An arginine on a loop of the target, a Nudix hydrolase domain-containing protein from Planctomycetota, was the most distinctive residue of the site, and the starting binder, a 116-residue nanobody, was modelled around it. Nothing here was measured: all structures and binding effects are computational predictions.

Target sequence: MNELSHRIKVFVFRMREARPDYLLLRGAQGLESFWGPVHGPVGFGEQLESAIQREVKDDVGIARPLDVIDLRMPARWVVGDEEIIEWAYGFRALDAGEQLELDGRWSAFRWAGFSEAYPALELENDRAAIARLHSLLGAA

Starting nanobody: EVKLVESGGGLVQPGGSLRLSCAASGSTFRISLMGWYRQTPGKQRDLVADINRNGFIYYGDSVKGRFTISRDNTKNTVYLQMNSLKPEDTAVYYCYGADDDAEKYWGQGTQVTVSS

Co-folded model of the target and the binder:
């Protein structure tokens, strides 16, 4: 029987002239040199909403969502005796400026429109998730 | 258009409590975030608390643990329960809203005075 743990993946975005602008992060450690969304574990007994807000705040210093969108794309995989469920969300930032308070595990960030963000994401699951978010925002 | 109307301000002794209300009217279906800022003379407005339509809440550090924000989406009303009030909480409190286009709306303000 596998232990079950929960993770979240959060695409932080802002709207610029009715077009979404997505936040991409790059890991500070060599193995995570890919561009990707905010992600992290859900703590024991922690609600998903609390985890979303905490992880975005801790990683990039943004605490106030205008809106949070469930992408309805849970992903599952197994690592050893552990089963992992990852929940995917969009997080609309209210006052996202050009500077962010990056946590030390991230070496870089950038804001990118969909045409740049989609190909920059190397993981297919990340690409599928941002595409669903983009579609849900009514941005073609 | 959206209008925001505050109520519930007043004079209270240190350690006391007040409850503020802000009712939104007009094209309110677009309001995603509602909350409160406060301002003392000669200073910029400070964020006190806000709450989005999904129930996500933010508190400013100076009020966390003492103030509670809540929202009734059916009445388009936000409430601020202020407990353990301090003289430093004395300010004009402004209701605040942001819509889906991040357009911002402000109420006219209500005075809260905490003094012995």
């Amino acid at each position: 029987m596998n232990e079950l743990s929960h993770r979240i993946k959060v695409f932080v975005f802002r709207m610029r002239e009715a077009r979404p602008d997505y936040l991409l992060l790059r890991g500070a450690q060599g193995l995570e040199s890919f561009w990707g969304p905010v992600h992290g574990p859900v703590g024991f007994g922690e609600q998903l909403e609390s985890a979303i807000q905490r992880e975005v705040k801790d990683d990039v210093g943004i605490a106030r969502p205008l809106d949070v969108i469930d992408l309805r794309m849970p992903a599952r995989w197994v690592v050893g005796d552990e089963e992992i469920i990852e929940w995917a969300y969009g997080f609309r930032a209210l006052d996202a400026g050009e500077q962010l308070e990056l946590d030390g595990r991230w070496s870089a960030f950038r804001w990118a429109g969909f045409s740049e963000a989609y190909p920059a994401l190397e993981l297919e699951n990340d690409r599928a998730a941002i595409a669903r978010l983009h579609s849900l925002l009514g941005a073609a | 258009e959206v209008k925001l109307v505050e109520s519930g301000g007043g004079l209270v002794q240190p350690g006391g409590s007040l409850r503020l209300s802000c009712a939104a009217s007009g094209s309110t279906f677009r309001i995603s975030l509602m909350g409160w800022y406060r301002q003392t003379p000669g200073k910029q407005r400070d964020l006190v608390a806000d709450i989005n339509r999904n129930g996500f809440i933010y508190y400013g550090d100076s009020v966390k643990g003492r103030f509670t924000i809540s929202r009734d989406n059916t009445k388009n009303t936000v409430y601020l329960q202020m407990n353990s009030l301090k003289p430093e909480d004395t300010a004009v409190y402004y209701c605040y809203g942001a819509d889906d286009d991040a357009e911002k709306y402000w109420g006219q303000g209500t005075q809260v005075t905490v003094s012995s």

Residues are numbered sequentially along each chain, without an antibody numbering scheme. The arginine, target R64, formed a salt bridge with binder D50 and a hydrogen bond with Y37, while binder L47 and Y58 packed against it. The target chain continued through P65 into a strand, L66 to V68, which was met by the binder's CDR1 and CDR2 loops. CDR2 also reached the helix carrying target E49 and Q53, and CDR3 touched target R92 and D95.

## Design 1: N52K

According to the prediction, the N52K variant bound far worse than the running best, here the starting nanobody. Binder N52, in CDR2, had hydrogen-bonded to the backbone of target P65. With lysine, the complex could not be modelled with confidence. A long, charged side chain was probably hard to fit so close to the target's main chain.

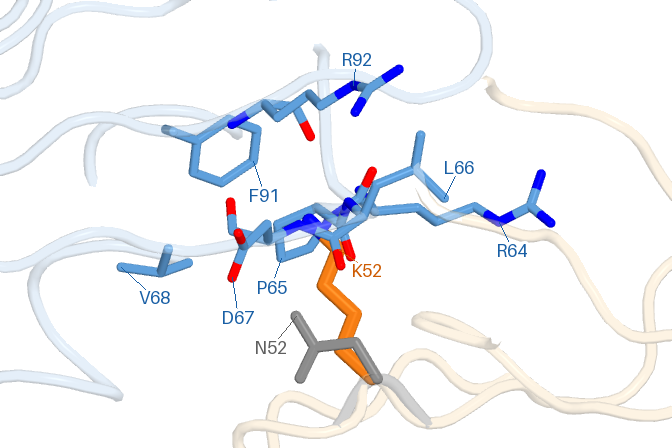
N52K laid onto the earlier pose near target R64 to V68, with the old side chain in gray, the new one in orange and target residues in blue. These views use one predicted model apiece and draw its polar contacts as dashes; the text follows the consensus of the predictions, so the two can differ.

## Design 2: Y58E

After Y58E, the predicted affinity was much lower. Binder Y58, in CDR2, had rested against target A63 and R64, and the variant had no reliable placement. Glutamate might seem a natural partner for arginine, but R64 was already paired with binder D50, and the broad aromatic surface apparently mattered more than another charge.

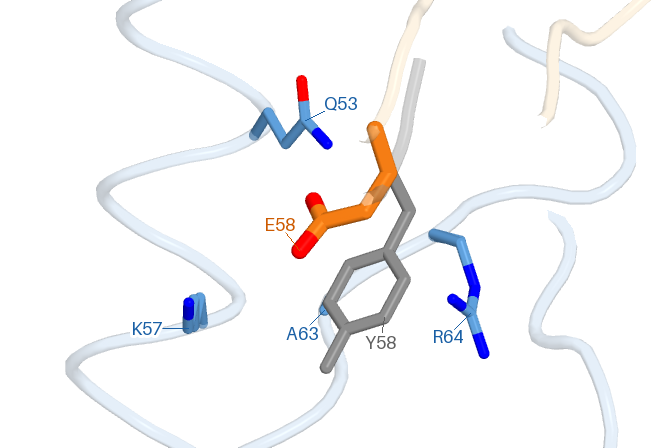
Y58E with target Q53, K57, A63 and R64.

## Design 3: D50S

As a result of D50S, computed affinity decreased sharply. Binder D50, in CDR2, had made the salt bridge to target R64, and without it no convincing binding arrangement emerged. Serine is shorter and neutral, so it probably left the arginine enclosed by binder side chains with no countercharge.

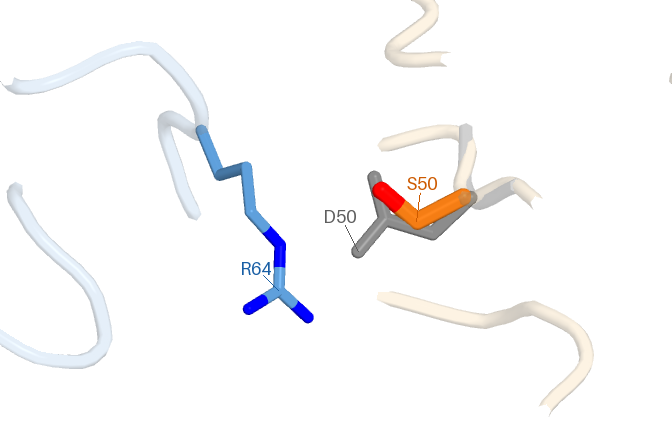
D50S laid onto the earlier pose, beside target R64.

## Design 4: K104N

For the K104N variant, the interface was predicted to bind worse. Binder K104, in CDR3, had formed a salt bridge with D95 on a target loop. Asparagine, lacking lysine's reach and charge, made no lasting contact. The smaller penalty than for D50S suggested that this ion pair was useful but less central.

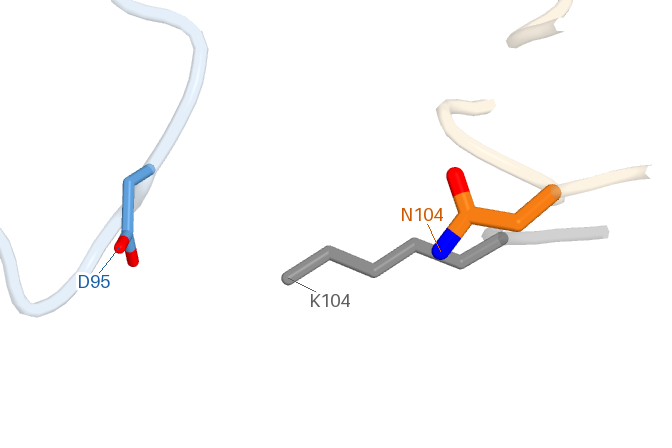
K104N with target D95.

## Design 5: N54H

Under N54H, the modelled affinity moved steeply downward. Binder N54, in CDR2, had hydrogen-bonded to the backbone of target V68, and with histidine the binder's position became uncertain. Histidine can form hydrogen bonds too, but its rigid, bulkier ring may have been unable to offer one at a suitable angle.

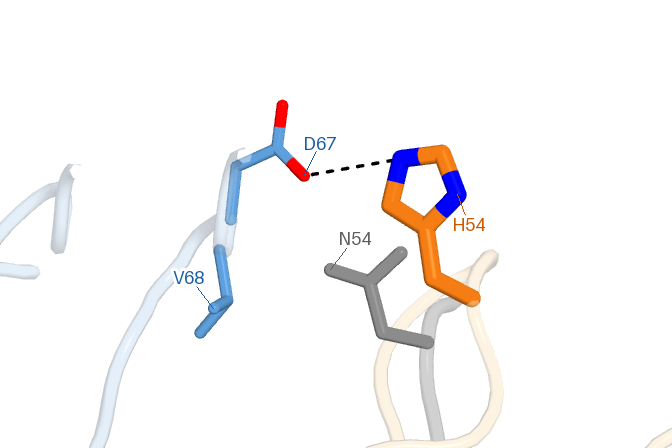
N54H with target D67 and V68.

## Design 6: N54Q

The prediction for N54Q suggested far better binding. Glutamine kept the hydrogen bond to the backbone of target V68, packed against that valine and added a hydrogen bond to target D67. It carries the same amide as asparagine on a chain one carbon longer, which probably let it lie more fully against the strand. This design became the running best, and Q54 was carried forward.

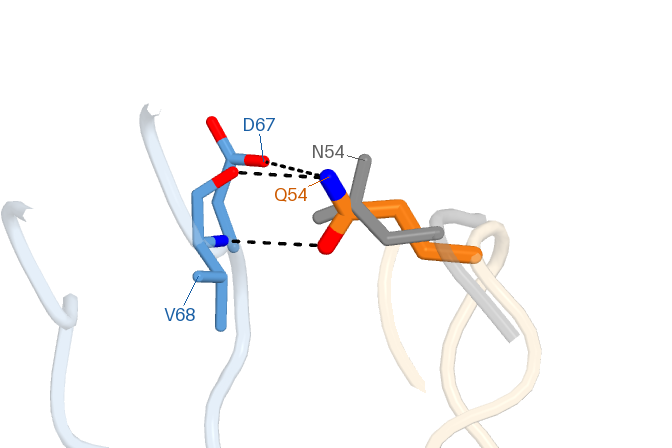
N54Q with target D67 and V68.

## Design 7: N52H

According to the prediction, the N52H variant bound far worse than the new running best. The edit removed the asparagine that hydrogen-bonded to the backbone of target P65, and no trustworthy model of the complex resulted. Like lysine, histidine is polar but larger than asparagine, suggesting that polarity alone was not enough in this space.

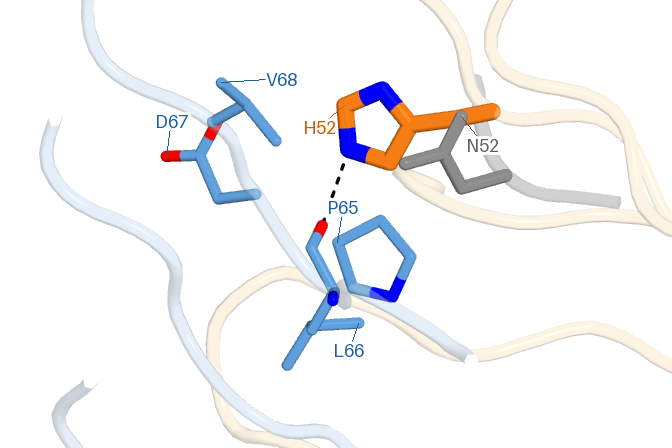
N52H with target P65, L66, D67 and V68.

## Design 8: A102L

After A102L, the expected affinity was lower. Binder A102, in CDR3, had only grazed target L66 and L94. Leucine packed against L66, but the hydrogen bond from binder Y37 to target R64 and the salt bridge from binder K104 to target D95 both disappeared. The added bulk seemed to disturb the fit, costing more than the new hydrophobic contact returned.

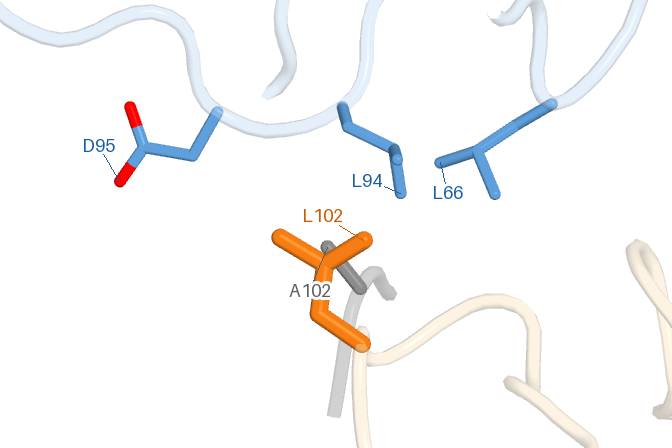
A102L with target L66, L94 and D95.

## Design 9: N52L

As a result of N52L, predicted affinity decreased, though less than with lysine or histidine. Leucine traded the backbone hydrogen bond for packing along target P65 to V68, and binder A98 and K104 gained contact with target L94. However, binder L33 left target L66, binder Y37 lost its bond to target R64, and binder Q54 stopped packing on target V68. Leucine, close to asparagine in shape, apparently fitted, but without the amide the interface shifted.

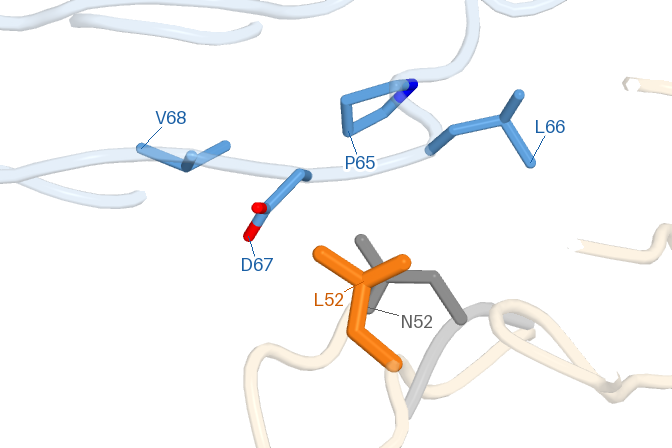
N52L with target P65, L66, D67 and V68.

## Design 10: Q54P

For the Q54P variant, the modelled interface bound far worse. Proline scarcely reached target D67 and V68, so glutamine's hydrogen bonds and packing were lost, and a new contact between binder F56 and target I52 did not compensate. Proline has no hydrogen-bond donor, and its ring may also have constrained the CDR2 turn.

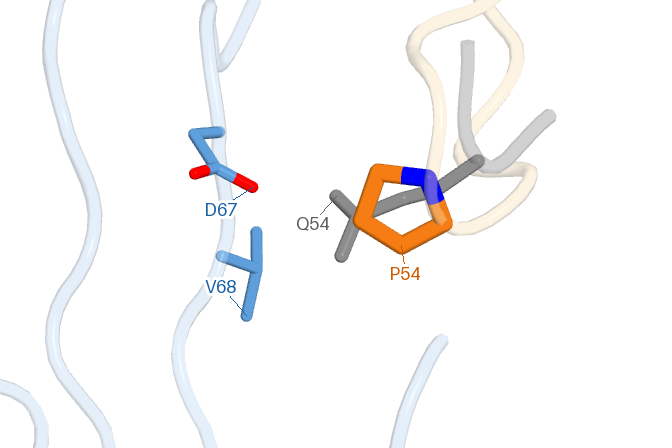
Q54P with target D67 and V68.

## Design 11: Q54I

Under Q54I, the computed affinity moved far downward. Isoleucine still packed on target V68, and binder F56 again picked up target I52, but the hydrogen bonds to D67 and the V68 backbone were gone. This suggested that covering the valine was insufficient, and that the strand edge needed a polar partner.

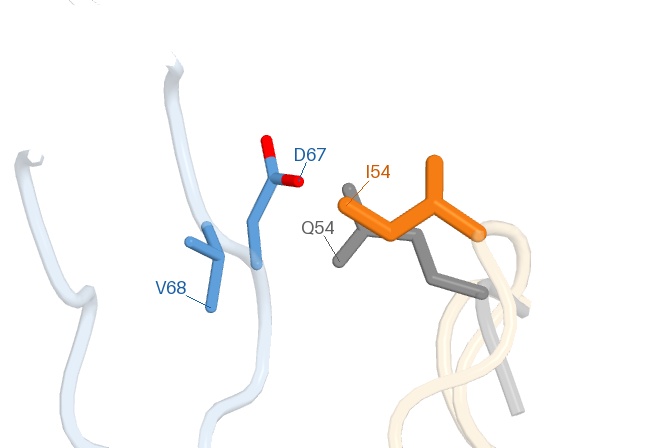
Q54I with target D67 and V68.

## Design 12: D100V

Modelling D100V suggested better binding. Binder D100, in CDR3, had met target R92 through a backbone hydrogen bond rather than a salt bridge, and valine packed against R92 instead. Elsewhere, binder S32 gained a hydrogen bond to the backbone of target L66, while binder Q54 exchanged its hydrogen bond to target D67 for packing.

Arginine's long side chain offers a nonpolar surface, which valine may have used better than an unpaired carboxylate could. With several contacts shifting together, the source of the gain remained uncertain. This design became the running best, carrying both Q54 and V100.

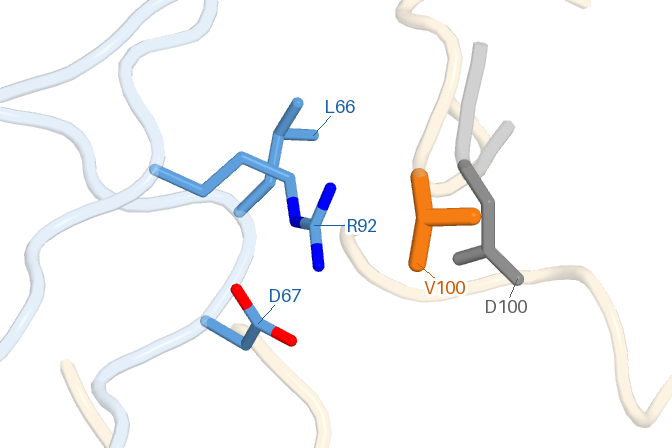
D100V with target L66, D67 and R92.

## Design 13: F56Y

According to the prediction, the F56Y variant bound about as well as the running best. Like phenylalanine, tyrosine at this CDR2 position packed against target E49 and Q53 on the helix, and against P65 and V68. The shared ring presumably did the work, since the hydroxyl found no new partner. F56 was retained.

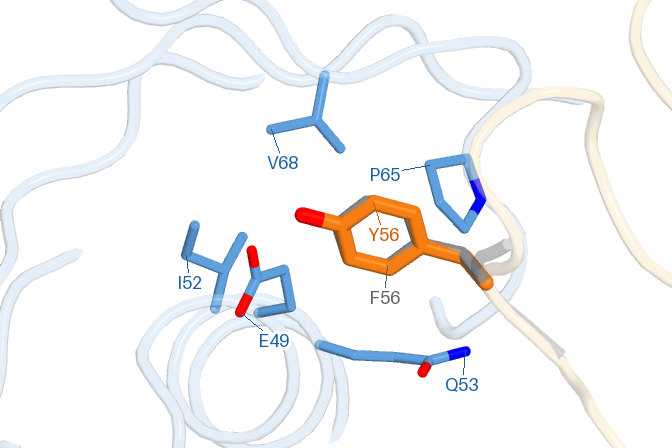
F56Y with target E49, I52, Q53, P65 and V68.

## Design 14: L33V

After L33V, the predicted affinity was about the same. In CDR1, valine packed on target L66 as leucine had, so the smaller hydrophobic side chain seemed sufficient. Binder Q54 regained its hydrogen bond to target D67, and binder V100 switched from packing on target R92 to a backbone hydrogen bond with it, with no evident net effect. L33 was retained.

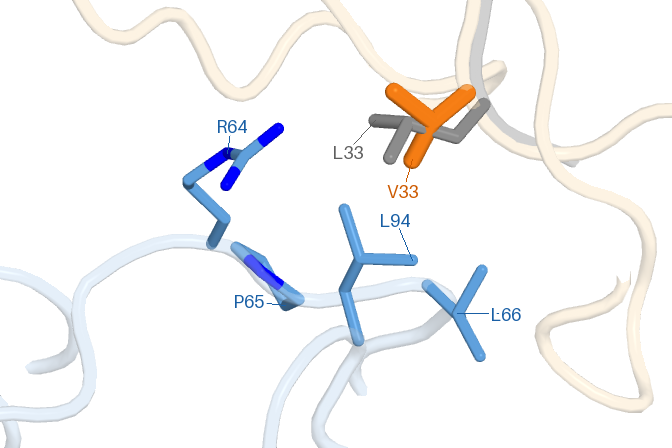
L33V with target R64, P65, L66 and L94.

## Design 15: Q54L

As a result of Q54L, modelled affinity decreased greatly. Leucine packed on target V68 but lost the hydrogen bond to its backbone and the contact with target D67. Binder V100 again traded packing on target R92 for a backbone hydrogen bond. That trade had also accompanied the neutral L33V, so the missing amide was the likelier cause, as with isoleucine.

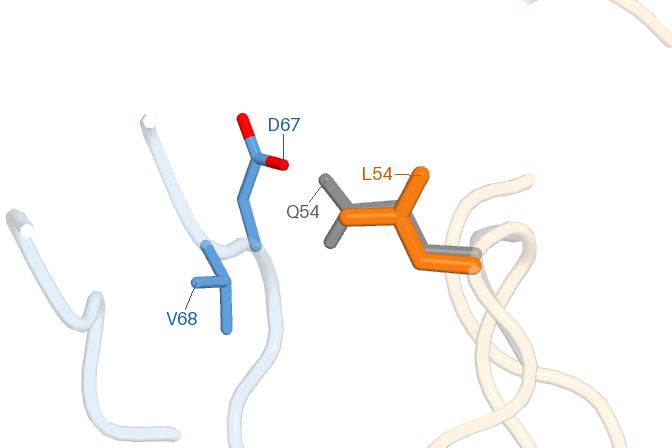
Q54L with target D67 and V68.

## Design 16: N52H

For the N52H variant, now built with V100 present, the interface was again predicted to bind far worse. In the running best, binder N52 hydrogen-bonded to the backbones of both target P65 and L66. Histidine once more left the binding mode unresolved, so the change in CDR3 had apparently made no room for a ring here.

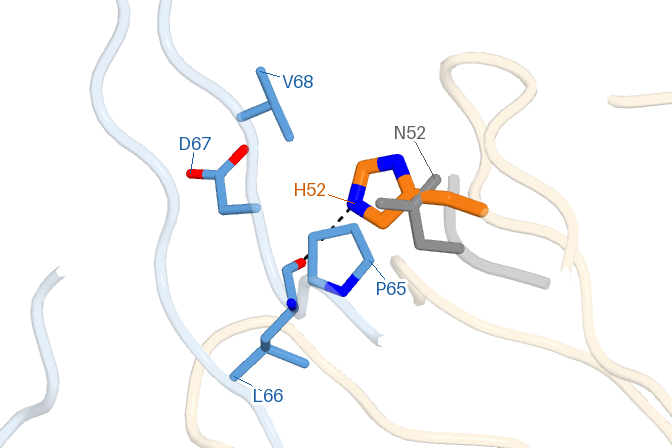
N52H with target P65, L66, D67 and V68.

## Design 17: Q54H

Under Q54H, the expected affinity moved sharply downward. Glutamine had packed on target D67 and V68 and hydrogen-bonded to the V68 backbone, whereas the histidine variant could not be placed reliably. This echoed N54H and supported the inference that the position needed an amide's particular geometry as well as polarity.

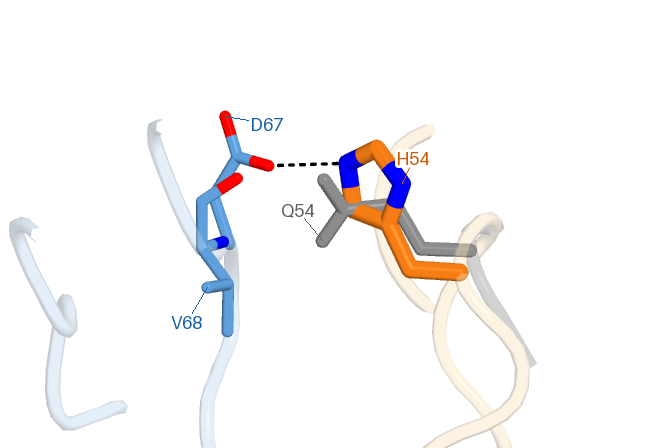
Q54H with target D67 and V68.

## What the target wanted

The best design overall was design 12, carrying N54Q and D100V. Its interface was modelled with confidence, and it was predicted to bind far better than the starting nanobody.

Final sequence: EVKLVESGGGLVQPGGSLRLSCAASGSTFRISLMGWYRQTPGKQRDLVADINRQGFIYYGDSVKGRFTISRDNTKNTVYLQMNSLKPEDTAVYYCYGADVDAEKYWGQGTQVTVSS

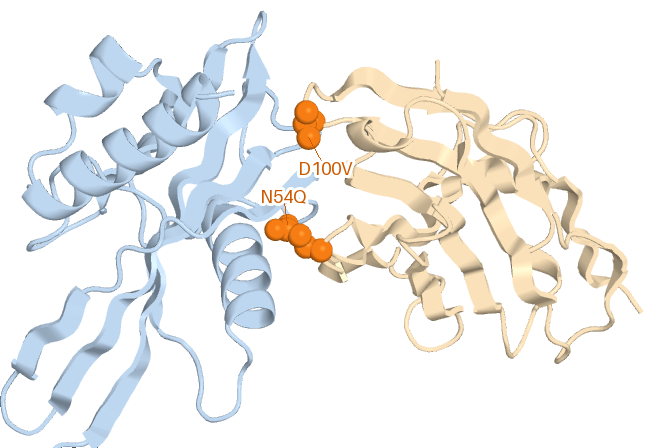
The whole final complex, with the target in pale blue, the binder in pale orange and the edited side chains Q54 and V100 as orange spheres.

The predictions favored an interface built on the target stretch from R64 to V68. Around R64, they favored an acid at binder position 50 and an aromatic ring at 58, alongside Y37 and L47, which were never varied. Along the target backbone they favored amides: asparagine at binder 52 for P65 and L66, and glutamine at binder 54 for V68. The hydrogen bond to target D67 came and went among the better designs and appeared dispensable.

Further out, the predictions favored valine over aspartate at binder 100, against target R92, and lysine at binder 104, opposite target D95. They accepted phenylalanine or tyrosine at binder 56, against the helix, and leucine or valine at 33, against target L66. They argued against removing the salt bridges, putting glutamate at 58, enlarging A102 to leucine, or replacing the amides at 52 and 54 with the ring-shaped, charged or hydrophobic side chains tried there.